A binder for this site on dephospho-CoA kinase from Tissierellia has to cover exposed aromatic and aliphatic side chains that are interspersed with lysines, arginines and a glutamate. The chemical problem is to bury the greasy parts without stranding a charge away from water.

Target sequence: MQNRKIVITGEIASGKSTVSKFIRKCGYPVFDADFYAKKIMESPEISGEIFDKFGIYYGTKEFKADMFKNEELRDFVDRVVYKRLYTFFSNVNCGTVFFEIPLYFESIDAARKSKFIPDYVLYVAANKNIRHRRMRCVRKMTKREILEREKYFLDANYKEDMSDYVIKNCGSMNLLIKNTRKFLDEEIKKAY

Starting minibinder, 63 residues: QKRKSKIIELRALAQFIKEFGFDFEKTNSLLRRDLESLSDDEIDYFLNLFEDFLDDFFFRRRR

Modelled complex:
């Protein structure tokens, strides 16, 4: 079995999790970067370092508030957590494996430094207006919070251009799943 | 195929728990076993056990 690492990325509220869940149902292992990054931050070693440097614990209201206003905390978490995450992911070498990593392009220097080199990058794209509506209406984000979150993200068109394949989510779950199956058939299974 | 994928995820999850210092005694006993010999029910049991342990770990430390 040939080992391949495939990244699933995309904009906030683009439908990445739907794509990832379908890929897992098709029999591929899928590793969720948000899950593992959270558990790294909660680990005794990393939560201890955060407390030692900043006097706060991960997951508190104080931590969440400081992540948005404290550049030093944000830089520490991004540097330390992503290094450990990508080191862990780089050691998963068991056939074709998918990694759902929303901030892949924003953290690509950490990926390279940790020797996580994906063989393929899949980008899940959705209409900007639909994504922002989901952020306001479902996630209850203010317009200011959306703008603050997005100023740290790279341009979506740039990320699409740097990806190996783009799945467009036009709002239909059935079409999104059909396009994900097409991706698997054309790009993943063709080696056999 | 689906079974093989679950075994890959289970091994990685157990290794993650060990690497990051979560002191869970069942992790070492699982990693000593031949995971390919587990029944489908055992695989699901261990996946749920380890996921529940990690979810509860944060809650217990923050009480």
């Amino acid at each position: 079995m040939q080992n391949r690492k495939i990244v699933i990325t995309g904009e906030i509220a683009s439908g990445k999790s739907t794509v990832s869940k379908f890929i897992r149902k098709c029999g591929y292992p899928v590793f969720d970067a948000d899950f593992y990054a959270k558990k790294i931050m909660e680990s005794p070693e990393i939560s201890g370092e955060i407390f030692d440097k900043f006097g706060i614990y991960y997951g508190t209201k104080e931590f969440k508030a400081d992540m948005f206003k404290n550049e030093e905390l944000r830089d520490f978490v991004d540097r330390v957590v992503y290094k450990r995450l990508y080191t862990f992911f780089s050691n998963v070498n068991c056939g074709t494996v998918f990694f759902e990593i929303p901030l892949y392009f924003e953290s690509i220097d950490a990926a390279r430094k940790s020797k996580f080199i994906p063989d393929y990058v899949l980008y899940v794209a959705a209409n900007k207006n639909i994504r922002h509506r989901r952020m306001r209406c479902v996630r209850k984000m203010t317009k200011r919070e959306i703008l603050e979150r997005e100023k740290y993200f790279l341009d979506a068109n740039y990320k699409e251009d740097m990806s190996d394949y783009v799945i467009k989510n036009c709002g239909s779950m059935n079409l999104l799943i059909k396009n994900t199956r097409k991706f698997l058939d054309e790009e993943i299974k063709k080696a056999y | 195929q689906k079974r093989k994928s679950k075994i890959i995820e289970l091994r990685a999850l157990a290794q993650f728990i060990k690497e990051f210092g979560f002191d869970f005694e069942k992790t070492n006993s699982l990693l000593r076993r031949d995971l390919e010999s587990l029944s489908d029910d055992e695989i699901d049991y261990f996946l749920n056990l380890f996921e529940d342990f990690l979810d509860d770990f944060f809650f217990r430390r923050r009480r």

Every structure here is computed, and every gain, loss or tie is an estimate rather than a measurement. At the start, the binder's first helix lies across the target's Pro29, Phe31 and Tyr36, while its third helix and the following loop reach Phe35, Lys39 and Pro44. Each variant is compared with the working design, meaning the best one so far.

## Phe16 to Tyr

Binder Phe16, in the first helix, sits among the target's Tyr36, Lys39, Ile40 and Phe88. Changing Phe16 to Tyr is predicted to hurt binding badly. The variant has no reliable docked position, so its contacts are unknown. A plausible reason is that this largely nonpolar pocket has neither room nor a partner for a hydroxyl. Phe stays.

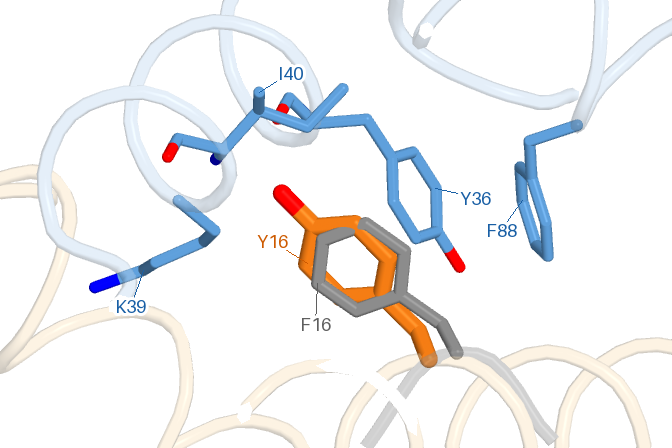
Phe16 to Tyr, overlaid on the earlier pose, with the old side chain gray, the new one orange and target Tyr36, Lys39, Ile40 and Phe88 blue. In every panel, a dashed line is a polar contact in that particular model; the description keeps to bonds found in a majority of the models.

## Phe22 to Trp

The next swap is Phe22 to Trp, at a binder loop position that touches target Ser43. Predicted engagement with the target holds steady. The larger ring also reaches the target's Lys39 and Pro44, but this area may be too exposed for extra coverage to pay. The working design keeps Phe.

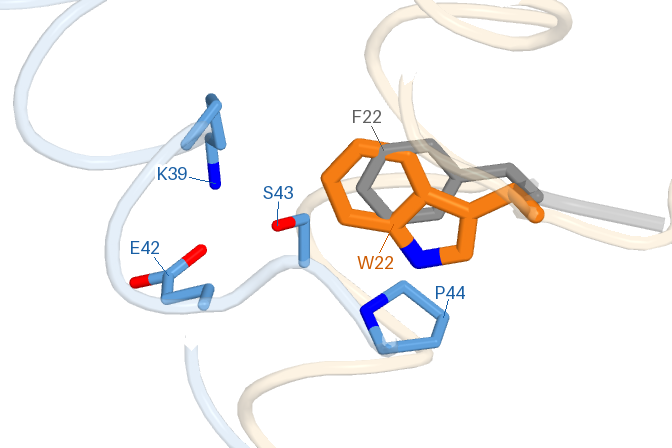
Phe22 to Trp beside target Lys39, Glu42, Ser43 and Pro44.

## Leu54 to Arg

Leu54, in the binder's third helix, rests against target Phe35 and Lys39, and its backbone hydrogen-bonds to that lysine. If the binder takes on Leu54 to Arg, its predicted engagement is preserved. The pose moves, however. Arg54 finds no lasting partner, binder Asp55 loses its salt bridge to Lys39, and binder Phe58 leaves target Glu42. The contacts don't explain why these losses cost so little, and the swap is not kept.

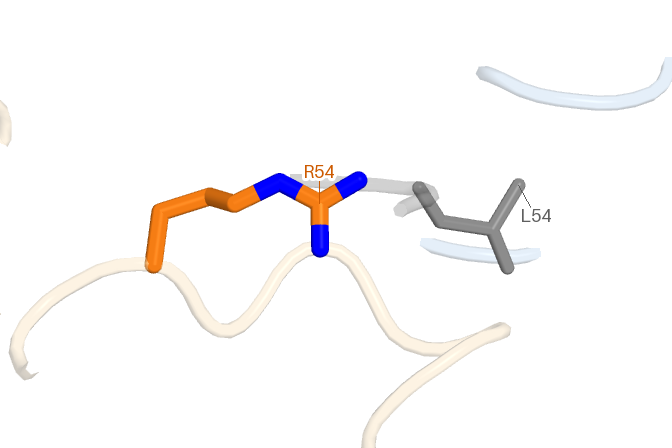
Leu54 to Arg, with the old binder overlaid on the new pose and no target residue near enough to show.

## Ser5 to Ala

Ser5, early in the binder's first helix, lies against target Tyr28 and Pro29 and hydrogen-bonds to the Tyr28 backbone. With Ser5 to Ala, the binder is predicted to outperform the working design. The hydrogen bond goes, but the packing on both residues remains. Alanine favors helices, and its methyl probably suits this close, nonpolar contact better than a hydroxyl that must shed water. Ala5 is carried forward.

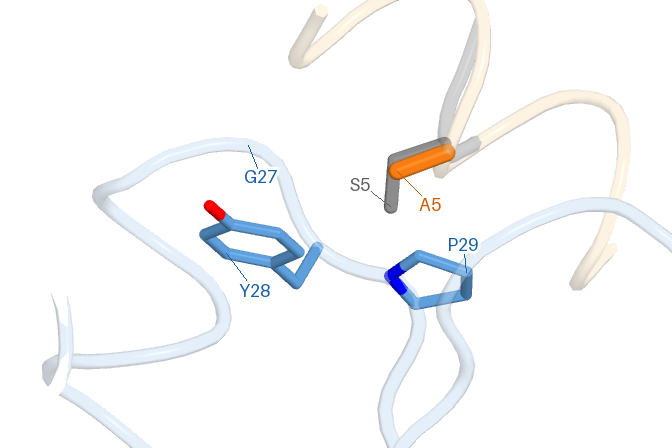
Ser5 to Ala next to target Gly27, Tyr28 and Pro29.

## Phe58 to Glu

Binder Phe58, in the loop after the third helix, leans on target Glu42. The computed effect of Phe58 to Glu on binding is favorable. Glu58 makes no persistent target contact, so the interface offers no direct explanation. Perhaps a water-friendly side chain simply fits this exposed spot better than a phenyl ring. Glu58 joins the working design.

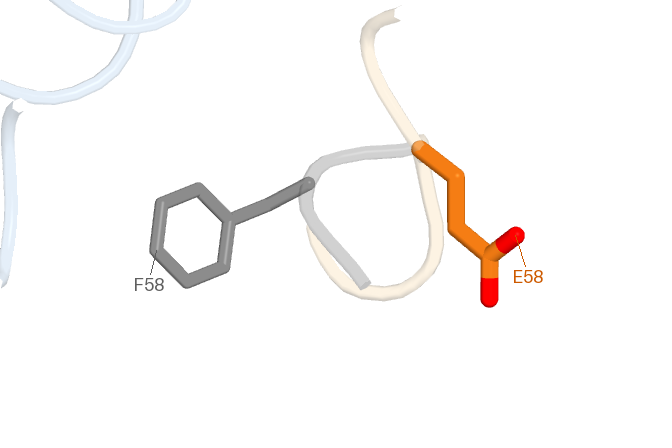
Phe58 to Glu, with the old binder placed on the new pose and no target residue within drawing range.

## Ala12 to Glu

Ala12, in the binder's first helix, packs against target Phe31. Changing Ala12 to Glu hurts predicted binding. Glu12 touches both Phe31 and Val92 on the target, and binder Leu13 picks up Phe35. Meanwhile, binder Leu54 loses its backbone hydrogen bond to Lys39, and binder Glu58 comes close to the like-charged target Glu42. The likeliest problem is a carboxylate pressed into a hydrophobic patch, with that repulsion possibly adding to it. Ala stays.

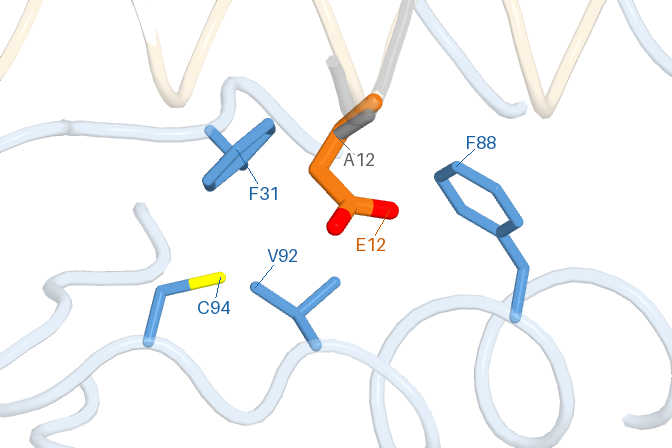
Ala12 to Glu among target Phe31, Phe88, Val92 and Cys94.

## Lys2 to Ile with Asp55 to Asn

This variant combines Lys2 to Ile and Asp55 to Asn. Binder Lys2, at the start of the first helix, lies against target Lys25, while Asp55 in the third helix forms a salt bridge with target Lys39. Engagement with the target is expected to strengthen. Ile2 only grazes the target's Arg24, Lys25 and Gly27, and Asn55 holds Lys39 through a hydrogen bond. Removing a positive charge from a positive neighborhood could help, and exposed salt bridges are often cheap to give up, but neither swap can be credited separately. Both are kept.

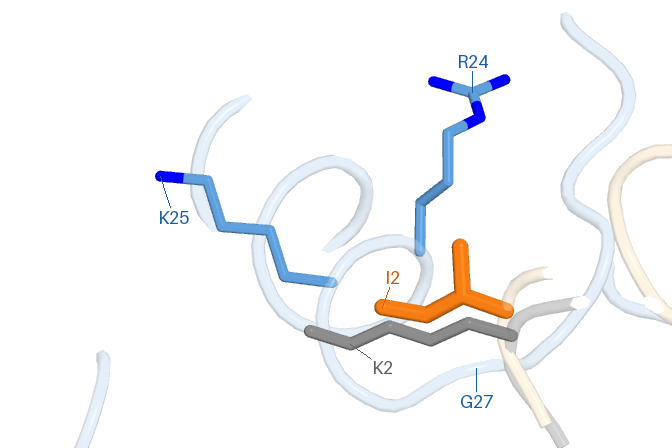
Lys2 to Ile near target Arg24, Lys25 and Gly27.

## Leu47 to Tyr

Leu47, in the binder's third helix, has no regular contact with the target. If the binder takes on Leu47 to Tyr, its predicted engagement is enhanced. Tyr47 also stays off the target, but binder Glu51, a helical turn away, now packs against target Phe35. The benefit is presumably indirect, perhaps through how this helix settles. Tyr47 goes forward.

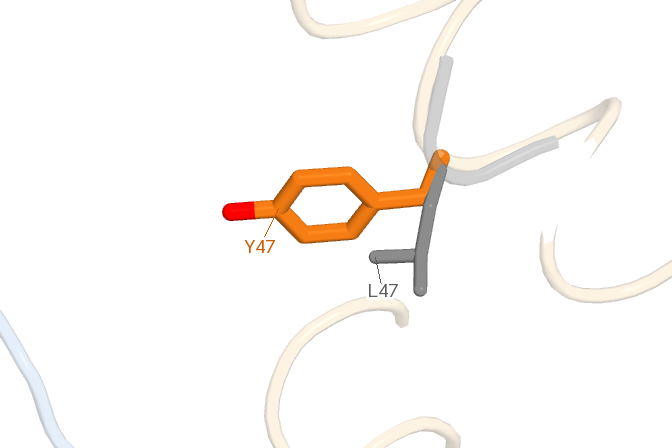
Leu47 to Tyr, with no target residue close enough to appear.

## Glu51 to Val

Binder Glu51 now rests on target Phe35. With Glu51 to Val, the binder is predicted to perform like the working design. The shorter valine no longer keeps in touch with the ring, which suggests that this particular contact is worth little by itself. Glu51 remains.

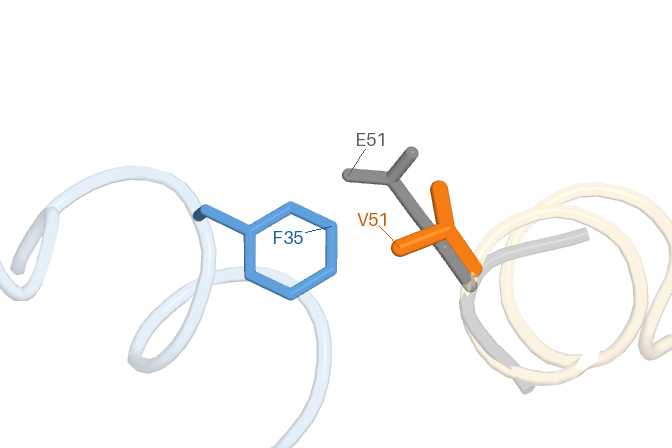
Glu51 to Val alongside target Phe35.

## Ala5 to Leu

Binder Ala5 sits against target Tyr28 and Pro29. The modelled effect of Ala5 to Leu on binding is strongly detrimental. Leu5 touches Arg24 and Pro29 but not Tyr28. Further along the helix, binder Glu9 loses both its packing on Pro29 and its hydrogen bond to the Val30 backbone, and binder Leu13 loses Tyr36. Leucine seems to wedge the helix away from the target. Together with the serine result, this points to a position that needs to be small as well as nonpolar, so Ala5 stays.

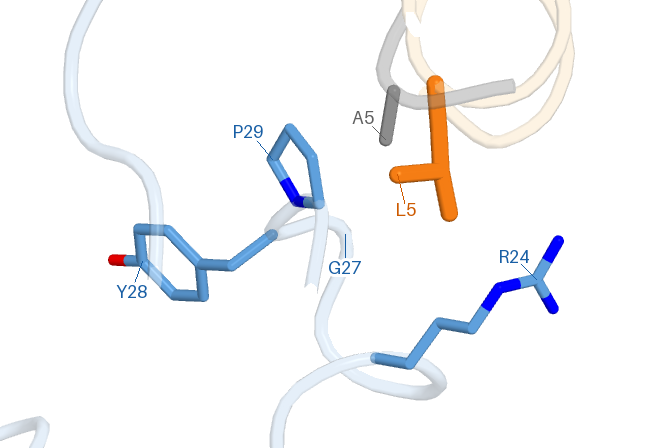
Ala5 to Leu with target Arg24, Gly27, Tyr28 and Pro29.

## Phe16 to Trp with Leu54 to Tyr

Here Phe16 to Trp is paired with Leu54 to Tyr. Binder Phe16 fills the pocket of target Tyr36, Lys39, Ile40 and Phe88, and Leu54 covers target Phe35 and Lys39. The double change is predicted to hurt binding severely, and no dependable pose emerges. Crowding at position 16 would agree with the tyrosine result there, but either swap or both could be responsible. Neither is kept.

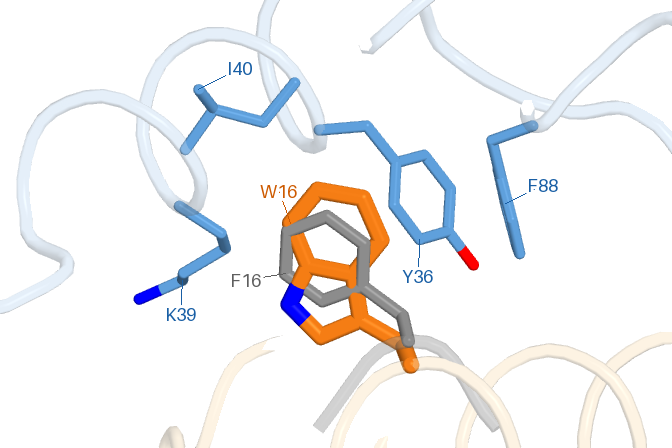
Phe16 to Trp amid target Tyr36, Lys39, Ile40 and Phe88.

## Leu54 to Arg on the updated design

Leu54 to Arg comes up again, now in a binder carrying Asn55, Glu58 and the other accepted swaps. Leu54 still packs on target Phe35 and Lys39. Predicted engagement fades sharply.

The pose shifts, and Arg54 retains only Phe35. Binder Glu51 loses Phe35, Asn55 loses its hydrogen bond to Lys39, and Phe57 loses Pro44. New contacts from binder Leu13 to Phe35, Phe20 to Ser43 and Phe22 to Lys39 apparently fail to compensate. In both backgrounds arginine disturbs the pose, plausibly because it sits near the positive Lys39. The contacts don't settle why only this version pays for it, but a swap tolerated in one design need not be tolerated in its descendants. Leu54 stays.

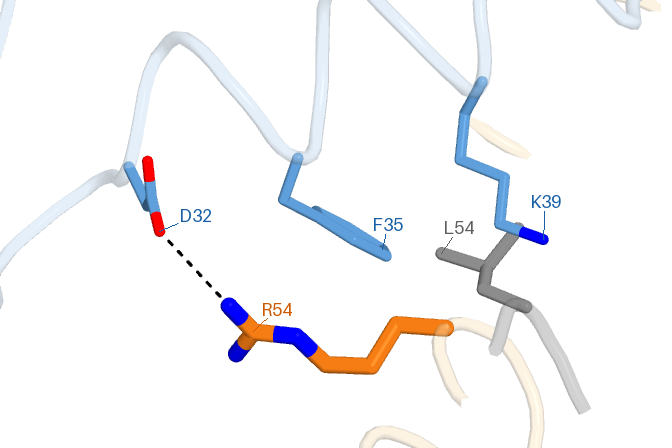
Leu54 to Arg near target Asp32, Phe35 and Lys39, with the old binder overlaid on the new pose.

## Phe59 to His

Phe59, in the binder's last loop, just brushes target Pro44 and Ser47. If the binder takes on Phe59 to His, its engagement is expected to be preserved. His59 has no stable target contact, so the original one was probably incidental. The working design is unchanged.

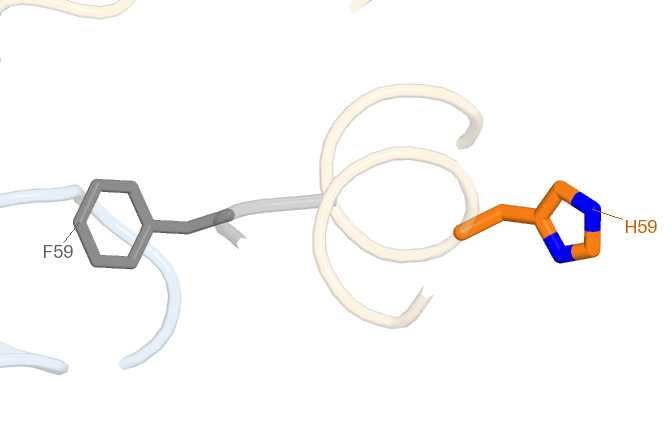
Phe59 to His, with the old binder set on the new pose and no target residue near enough to draw.

## Phe59 to Leu

Phe59 to Leu puts an aliphatic side chain in place of the same ring that skims target Pro44 and Ser47. This binder is predicted to match the working design. Leu59 does not settle on the target either. With aromatic, polar and aliphatic residues all faring alike, the position appears to lie outside the useful interface. Phe is retained.

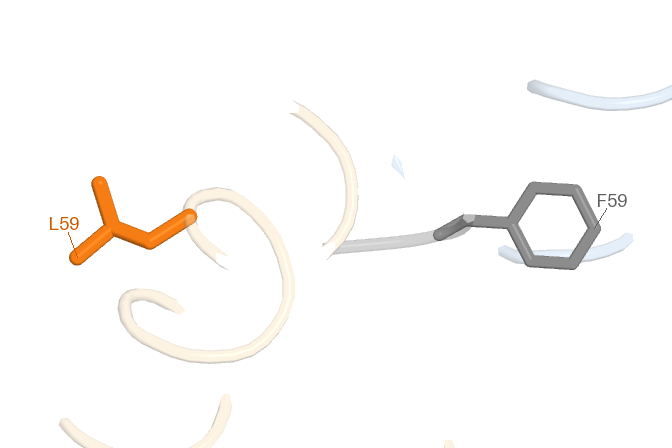
Phe59 to Leu, with the old binder superimposed on the new pose and no target residue in range.

## Glu9 to His with Glu51 to Tyr

This variant makes the swaps Glu9 to His and Glu51 to Tyr. Binder Glu9, in the first helix, forms a salt bridge with target Arg24, packs on Pro29 and hydrogen-bonds to the Val30 backbone, while Glu51 touches target Phe35. The predicted effect on binding is neutral.

His9 gives up the salt bridge but keeps the hydrogen bond and lies against Pro29, Val30 and Phe31. Tyr51 stays on Phe35. Elsewhere, binder Gln1 gains target Gly27 and Ala5 loses Tyr28. Binder Asn55 picks up Phe35, and its hydrogen bond to Lys39 gives way to one involving backbone. The salt bridge looks replaceable in this combination, though the two swaps could be offsetting each other. Neither is adopted.

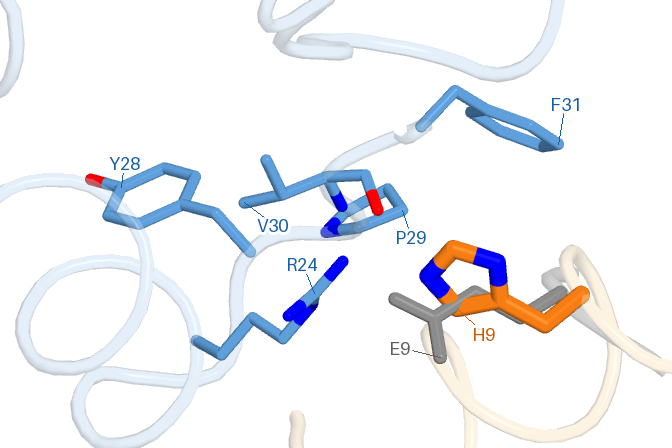
Glu9 to His beside target Arg24, Tyr28, Pro29, Val30 and Phe31.

## The resulting design

The best design overall carries Lys2 to Ile, Ser5 to Ala, Leu47 to Tyr, Asp55 to Asn and Phe58 to Glu. It is predicted to bind far better than the start, with a confidently modelled interface.

Final sequence: QIRKAKIIELRALAQFIKEFGFDFEKTNSLLRRDLESLSDDEIDYFYNLFEDFLNDFEFRRRR

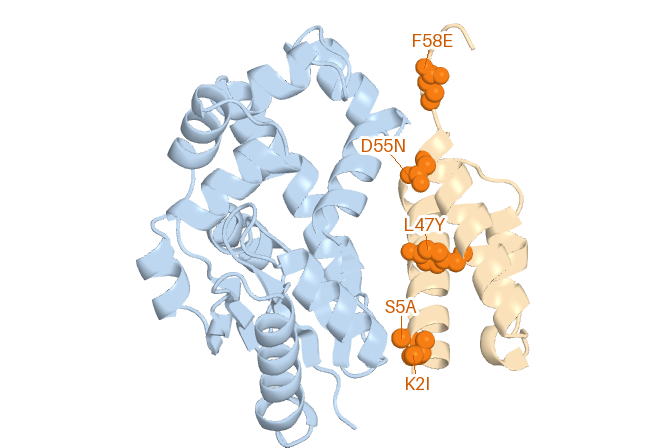
The final complex, with the target pale blue, the binder pale orange and side chains that differ from the start shown as orange spheres.

## What this target wants

The predictions favor a first helix that lies close to the target, with small nonpolar residues at binder position 5, against Tyr28 and Pro29, and position 12, against Phe31. Phenylalanine is the preferred fit at 16, in the pocket of Tyr36, Lys39, Ile40 and Phe88. Binder Ile8, Leu13 and Phe20 extend this hydrophobic face, although they were never varied. Position 9 supplies a hydrogen bond to the Val30 backbone, as either Glu or His.

On the third helix, the models favor leucine at 54 over target Phe35 and Lys39, accept a neutral hydrogen-bonding partner for Lys39 at 55, and reward Tyr47 without direct contact. At the edges, Glu is preferred to Phe at 58, while positions 22, 51 and 59 tolerate the alternatives tried. The changes they argue against are bulk at 5, a negative charge at 12, anything larger than Phe at 16, and arginine at 54 in the improved design.